Engineer: The binder covers a mostly helical surface, where acidic side chains surround a hydrophobic patch, on a hemerythrin-related protein from Desulfobulbales.

The target sequence is: MAVIKWQDTYNTGVEHFDGEHQQIVELIDLMFFTLRDRSGKDVTEEACKEIISYTEQHFIREEQAMRAVAYPYLEEHIAEHSRLKAEMLKLQRGISNNFPKGAAKFYRFIHKWFIIHIQEMDKKYAPYCKEIPEQKCSAALLLAPQGDAKRAVSLC

The starting minibinder, 75 residues long, is: SRLRRMLRKKRRAVRNGGGSSRRIRRAALRIYLFMRRNLRSSAIRRAFFRFLRRRRGGDDDEEADRFFDFILRLV

In silico complex, binder last:
């Protein structure tokens, strides 16, 4: 397996989420580096935990944005996010339980599924985000429950 | 700064413990994750990422020492 080459076709056009998608790709590549270099199970698990943690936060922010713009297929998107989260947690358990090739299975899953999810589902919400005036989009973001004001997120 | 202190501590550990590329790259990974969670500087974070992207190399101690020297100049 090789690092993910970011392609322009992966961009949804929503700059904030395009940036978060690239961050997830960086973390997936980081996990690959730990496997390639035999850096040890503990650091591979740290990379895996960061992938899960950041992806979960990313899904929450995406779902909040889709709700704020009244995206009609929000429930289908939430269901797909839930399925991806469940599979990541299952595969993480395989790493923790020392199942053969457990880390490689996690990596292959997220490497494949993340890009497909962007292209087949995330791109569909993007036009709805672009149709909302910036003032309204910013106000919706400010009203969303956020843990860190210094990391304010612009969806538009 | 906390980042500078952490970098100096990791560099001393490499120099004192005899650096295997594995130990150094483990430390760099943990610093990358720390910066990612706590700092906004993308230039330094990207430098750590580029270091980790390179395959584990031959002369581990010299590679790590040059990398930490480079990073400490940026902070």
């Amino acid at each position: 397996m090789a690092v993910i080459k970011w392609q322009d076709t992966y961009n949804t056009g929503v700059e904030h989420f395009d940036g978060e998608h690239q961050q997830i790709v960086e973390l997936i590549d980081l996990m690959f580096f730990t496997l390639r270099d035999r850096s040890g199970k503990d650091v591979t698990e740290e990379a895996c935990k960061e992938i899960i943690s950041y992806t979960e936060q990313h899904f929450i922010r995406e779902e909040q944005a889709m709700r704020a713009v009244a995206y009609p297929y929000l429930e289908e998107h939430i269901a797909e996010h839930s399925r991806l989260k469940a599979e990541m947690l299952k595969l993480q358990r395989g790493i923790s339980n020392n199942f053969p090739k457990g880390a490689a299975k996690f990596y292959r899953f997220i490497h494949k599924w993340f890009i497909i999810h962007i292209q087949e589902m995330d791109k569909k919400y993007a036009p709805y985000c672009k149709e909302i005036p910036e003032q309204k989009c910013s106000a919706a973001l400010l009203l969303a429950p956020q843990g860190d004001a210094k990391r304010a997120v612009s969806l538009c | 700064s906390r980042l500078r202190r952490m970098l100096r501590k990791k560099r001393r550990a490499v120099r004192n413990g005899g650096g295997s590329s594995r130990r150094i790259r483990r430390a760099a990974l943990r610093i990358y994750l720390f910066m990612r969670r706590n700092l906004r500087s993308s230039a330094i974070r990207r430098a750590f990422f580029r270091f980790l992207r390179r395959r584990r190399g031959g002369d581990d101690d010299e590679e790590a020492d040059r990398f930490f020297d480079f990073i400490l100049r940026l902070v």

Analyst: All structures and binding outcomes here come from computed models of the complex, not from measurement. The binder's second helix lies across target L30 and V43, with arginines reaching target D37, D42, E46 and E50. Its third helix covers target F33.

Engineer: Is binding preserved, improved or reduced following R to K at position 26, R to H at 30 and R to I at 55?

Analyst: Greatly reduced, in the prediction. In the second helix, binder R26 pairs with target D42, and R30 with target D42 and E46, while loop residue R55 touches target R36. The variant has no reliable placement, possibly because short, mostly neutral histidine cannot maintain those salt bridges.

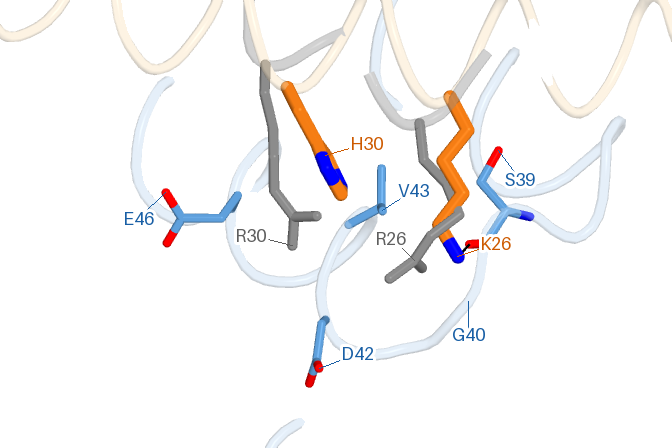
R to K at position 26 and R to H at 30 near target D42 and E46, with old side chains gray, new ones orange and target residues blue. These views use one predicted model apiece and draw its polar contacts as dashes; the text follows the consensus of the predictions, so the two can differ.

Engineer: What would you anticipate from R to N at position 26, R to N at 30 and R to D at 36?

Analyst: A large predicted decline. Binder R36, also in the second helix, hydrogen-bonds to target Q23, rests on L27 and pairs with E50. The new contacts are uncertain, but aspartate would plausibly repel that glutamate.

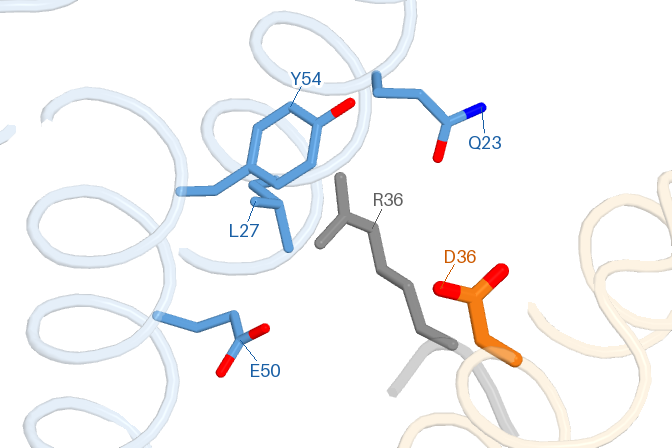
R to D at position 36, overlaid on the earlier pose, near target Q23, L27 and E50.

Engineer: Is a variant with R to E at position 26, F to L at 49 and R to V at 54 stronger than the working design?

Analyst: No, it is predicted to be weaker. Binder E26 puts a like charge beside target D42. In the third helix, F49 covers target E26, D29 and F33, whereas leucine reaches only E26. Position 54 loses its backbone hydrogen bond to target R36. Any of these could contribute.

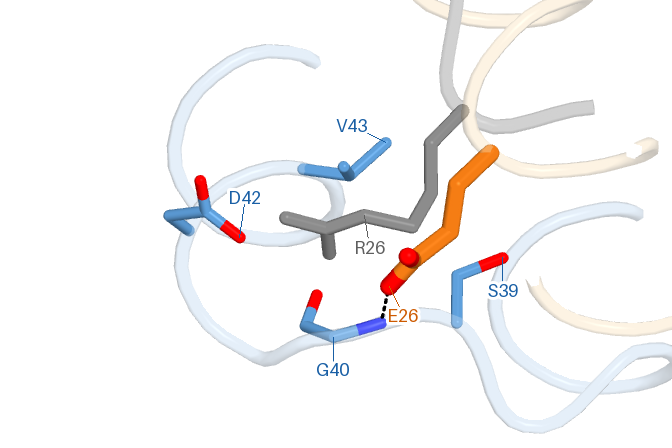
R to E at position 26 near target S39, D42 and V43.

Engineer: How does binding fare following L to H at position 29, R to Q at 37 and F to Y at 49?

Analyst: Predicted binding is reduced. Histidine keeps leucine's contacts with target L30 and V43 and adds T34, and tyrosine gains a hydrogen bond to target D29. However, glutamine gives up binder R37's salt bridge to target E50, which may outweigh those gains.

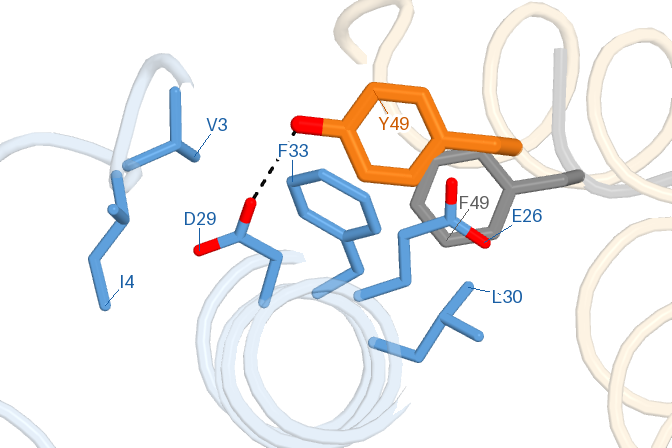
F to Y at position 49 near target E26, D29 and F33.

Engineer: What would you expect from Y to N at position 32, R to F at 36 and F to V at 49?

Analyst: A steep decline in modelled binding, with no dependable pose. Binder Y32 hydrogen-bonds to target E26 and leans on L30. Shrinking it and F49 probably uncovers the hydrophobic patch, and phenylalanine at 36 cannot form a salt bridge.

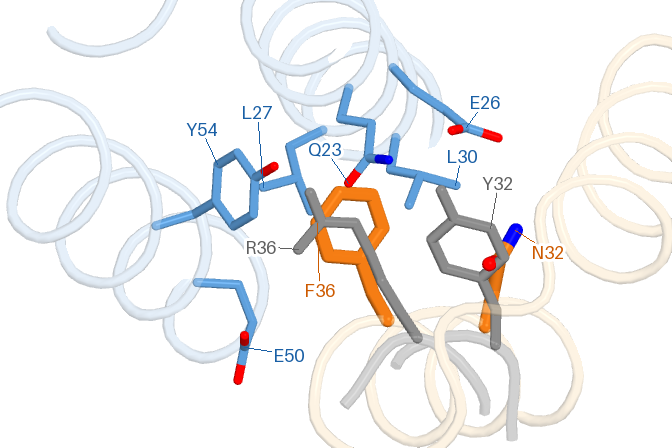
R to F at position 36 and Y to N at 32 near target E26, L30 and E50.

Engineer: Do R to N at position 36, R to F at 53 and R to K at 56 make a stronger binder?

Analyst: No, a far weaker one is predicted. Originally, binder R53 lies against target F33 and R56 against target D37. The variant's placement is unclear, but losing binder R36's reach to target E50 is again a suspect.

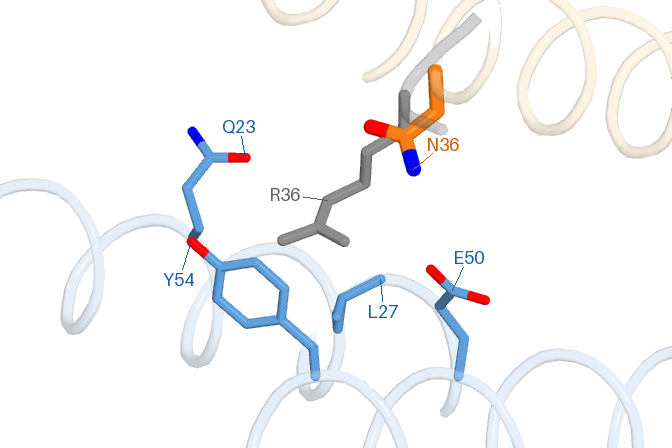
R to N at position 36, overlaid on the earlier pose, near target Q23 and E50.

Engineer: Is binding preserved, improved or reduced after R to H at position 25, R to P at 30 and R to E at 45?

Analyst: Sharply reduced in the models, which settle on no clear pose. Binder R25 pairs with target D37, while R45 only grazes target Q23. Proline removes R30's charge and may also distort the second helix.

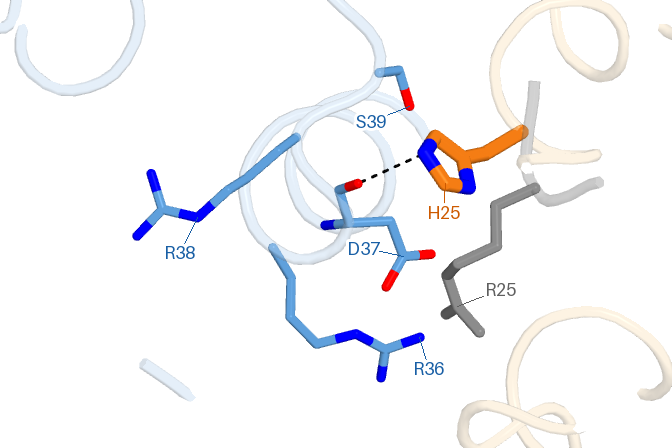
R to H at position 25 near target R36 and D37.

Engineer: What do you anticipate from I to L at position 24, R to E at 26 and L to T at 29?

Analyst: A predicted improvement, so this becomes the working design. Position 26 gives up its salt bridge to target D42, and its hydrogen bond moves from the backbone of target S39 to that of G40. Threonine keeps leucine's contacts with target L30 and V43, and position 24 has no stable contact either way. The same glutamate appeared in a losing round, so its effect may depend on the accompanying edits.

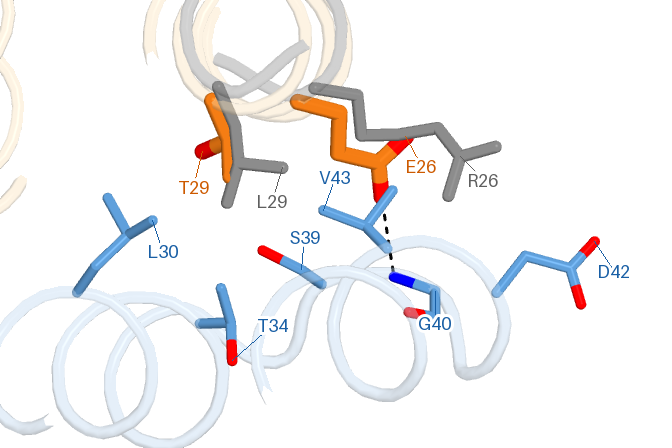
R to E at position 26 and L to T at 29 near target L30, G40 and V43.

Engineer: Does a variant with L to M at position 33, R to T at 36 and R to K at 37 beat the new working design?

Analyst: No, its computed binding is far weaker, and its pose uncertain. In the working design, binder L33 touches target L30, E46 and E50, while binder R36 pairs with target E26 and R37 with target E50. Threonine probably lacks the reach and charge that suit position 36.

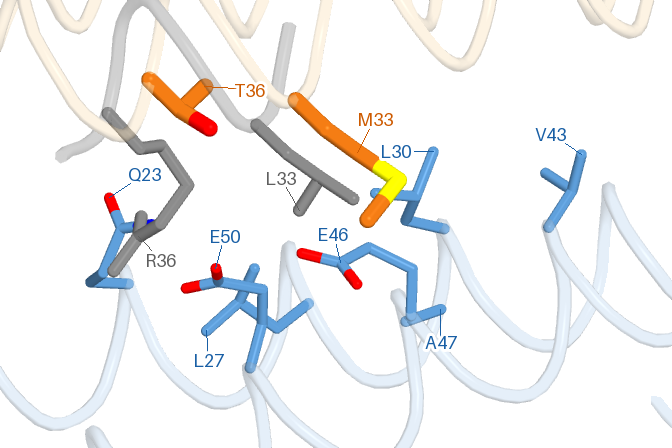
L to M at position 33 and R to T at 36 near target L27, L30 and E50.

Engineer: What happens to binding following R to E at position 30, L to E at 52 and R to I at 56?

Analyst: It is predicted to fall greatly. Binder R30 pairs with target E46, L52 sits on target F33, and R56 touches target D37. No trustworthy pose emerges, but the glutamates would likely face an acid and an aromatic ring, both poor partners.

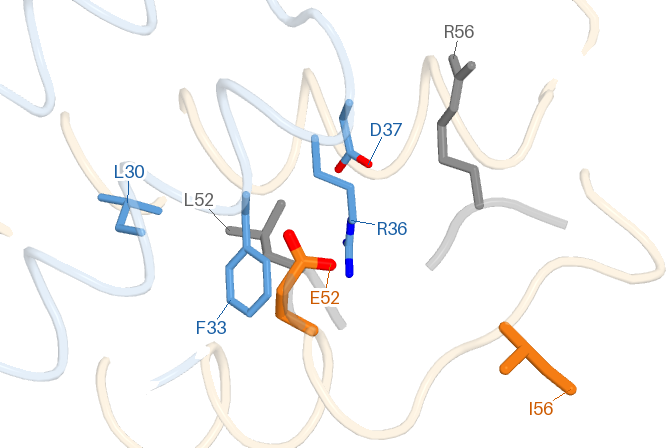
L to E at position 52 and R to I at 56 near target F33 and D37.

Engineer: Suppose the edits are R to A at position 25, E to A at 26 and R to A at 53. What would you expect?

Analyst: Essentially no predicted change, and the working design stays. Position 25 loses its salt bridge to target D37, but also its closeness to the like-charged target R36, and binder R55 picks up D37. Binder A26 loses the bond to target G40. A53 still touches target F33 and keeps its backbone bond to target R36. The replaced side chains seem dispensable together.

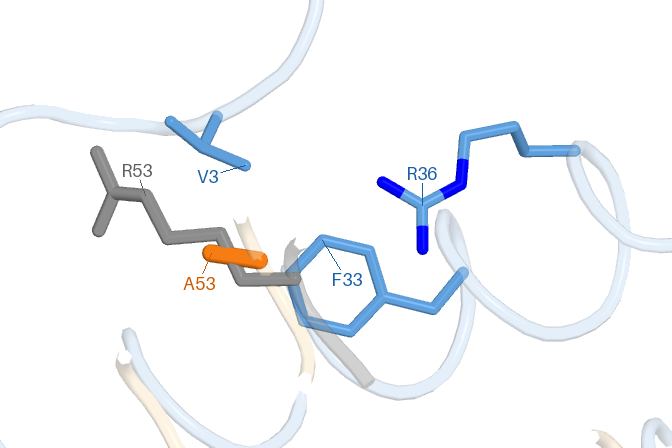
R to A at position 53 near target F33 and R36.

Engineer: Is the binder stronger with R to A at position 25, L to I at 52 and R to A at 54?

Analyst: No, weaker by prediction. Isoleucine keeps leucine's contacts, but A25 cannot pair with target D37, and position 54 loses its backbone bond to target R36. Elsewhere, binder R30 lets go of target E46, and Y32 loses its bond to target E26. Since A25 was tolerated in the previous round, suspicion leans toward the other edits.

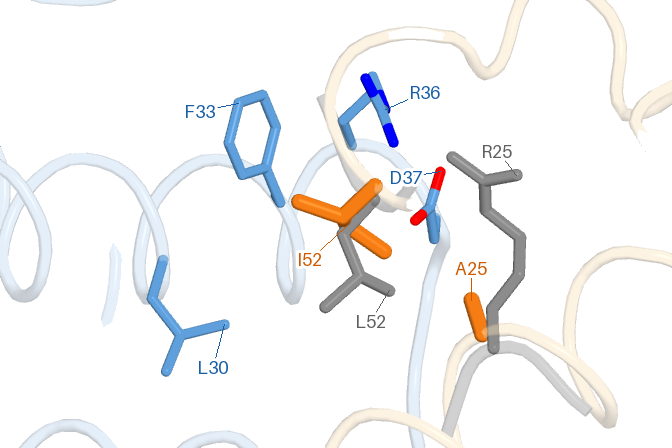
L to I at position 52 and R to A at 25 near target F33, R36 and D37.

Engineer: Is binding preserved, improved or reduced following L to I at position 33, A to L at 64 and F to A at 67?

Analyst: Improved, in the prediction, and all three edits carry forward. Isoleucine keeps target L30 and E46 but leaves E50. Positions 64 and 67, in the fourth helix, have no lasting target contact before or after. Binder R46 now pairs with target E26 in place of binder R36, F49 shifts from target D29 to L30, and R56 bonds to target D37's backbone. The helices may have resettled, but the contacts do not single out a cause.

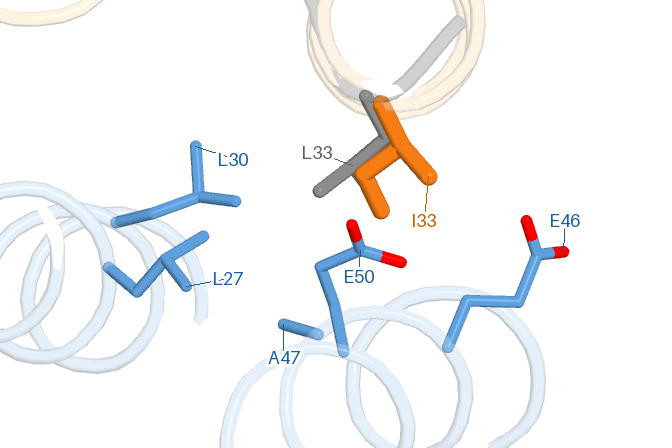
L to I at position 33 near target L30, E46 and E50.

Engineer: What would you anticipate from T to A at position 29, R to A at 37 and R to V at 40?

Analyst: A large computed decline, without a credible pose. Binder T29 rests on target L30 and V43, and R37 pairs with target E50, while loop residue R40 only brushes target D148. The alanines plausibly sacrifice both packing and charge pairing.

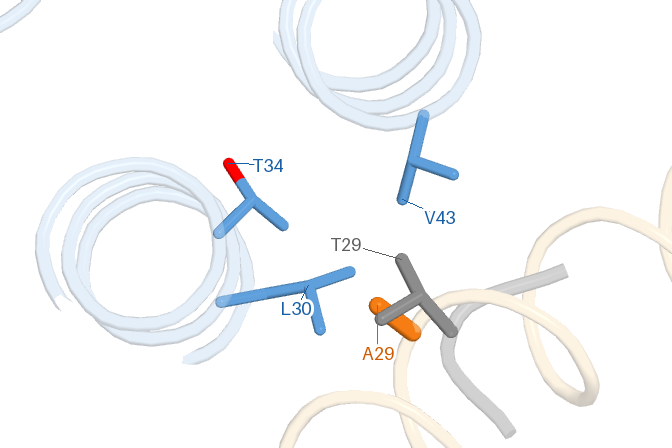
T to A at position 29 near target L30, T34 and V43.

Engineer: Do R to Y at position 30, Y to K at 32 and R to N at 36 strengthen the working design?

Analyst: No, expected binding is far weaker, and the new contacts are unresolved. The edits remove the arginines serving target D42, E46 and E50, along with the ring covering target E26 and L30. That likely strips away much of the second helix's grip.

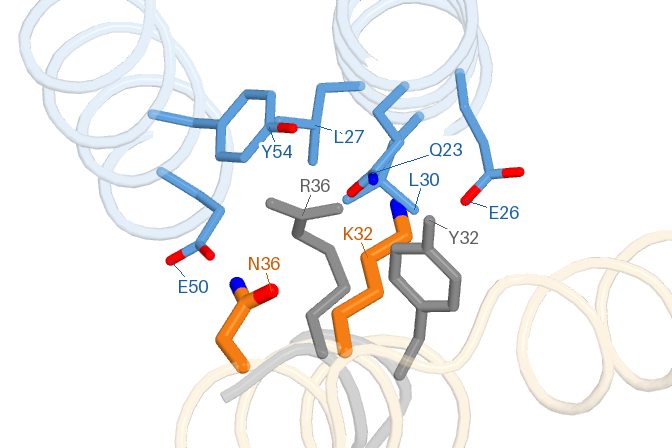
R to N at position 36 and Y to K at 32, overlaid on the earlier pose, near target E26, L30 and E50.

Engineer: How does binding respond to T to N at position 29, R to F at 46 and F to Y at 49?

Analyst: It drops greatly in the models, which cannot place the variant reliably. Phenylalanine cannot replace binder R46's salt bridge to target E26, and asparagine and tyrosine bring more polarity near target L30, which may suit it poorly.

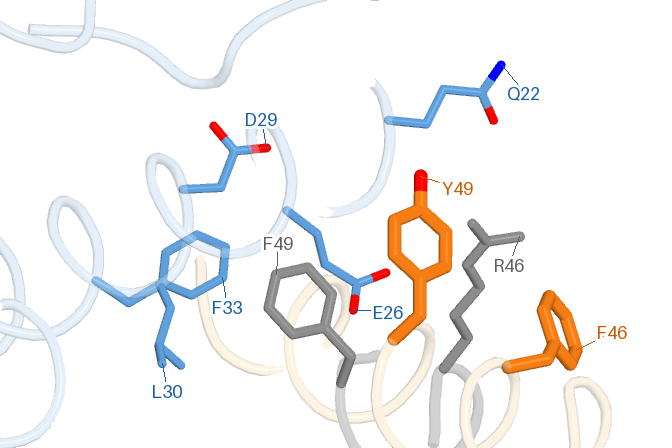
F to Y at position 49 and R to F at 46, overlaid on the earlier pose, near target E26, L30 and F33.

Engineer: Which design is best overall?

Analyst: The one carrying I to L at position 24, R to E at 26, L to T at 29, L to I at 33, A to L at 64 and F to A at 67. It is predicted to bind far better than the start, with a confidently modelled interface.

Its sequence is: SRLRRMLRKKRRAVRNGGGSSRRLREAATRIYIFMRRNLRSSAIRRAFFRFLRRRRGGDDDEELDRAFDFILRLV

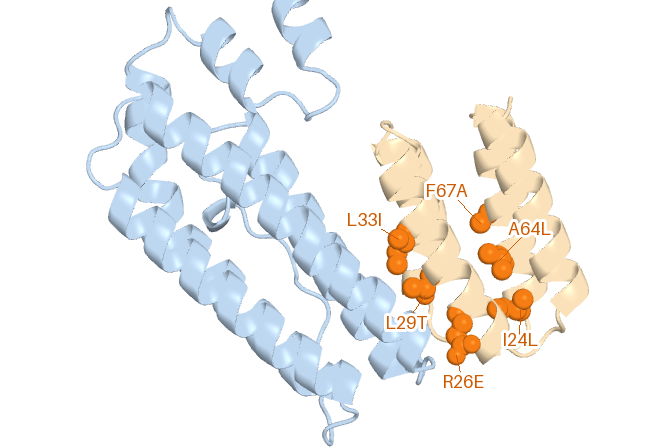
The final complex, with the target pale blue, the binder pale orange and side chains that differ from the start as orange spheres.

Engineer: What does this target want from a binder?

Analyst: The predictions favor long, positive side chains facing its acids: binder R30 for target D42 and E46, binder R36 and R37 for target E50, and binder R45 and R46 for target E26. Over target L30, F33 and V43, they favor uncharged packing from binder T29, Y32, I33, F49 and L52. At the edge, binder positions 52 to 54 hold target R36 through backbone hydrogen bonds, while positions 25, 26 and 53 tolerate alanine.

Every round changes several residues, so these individual roles are inferences. Still, the predictions most strongly disfavor variants that replace binder R30 or R36, and consistently disfavor those that replace Y32, R37, F49, L52 or R54. They also argue against proline in the second helix and acidic side chains over the hydrophobic patch.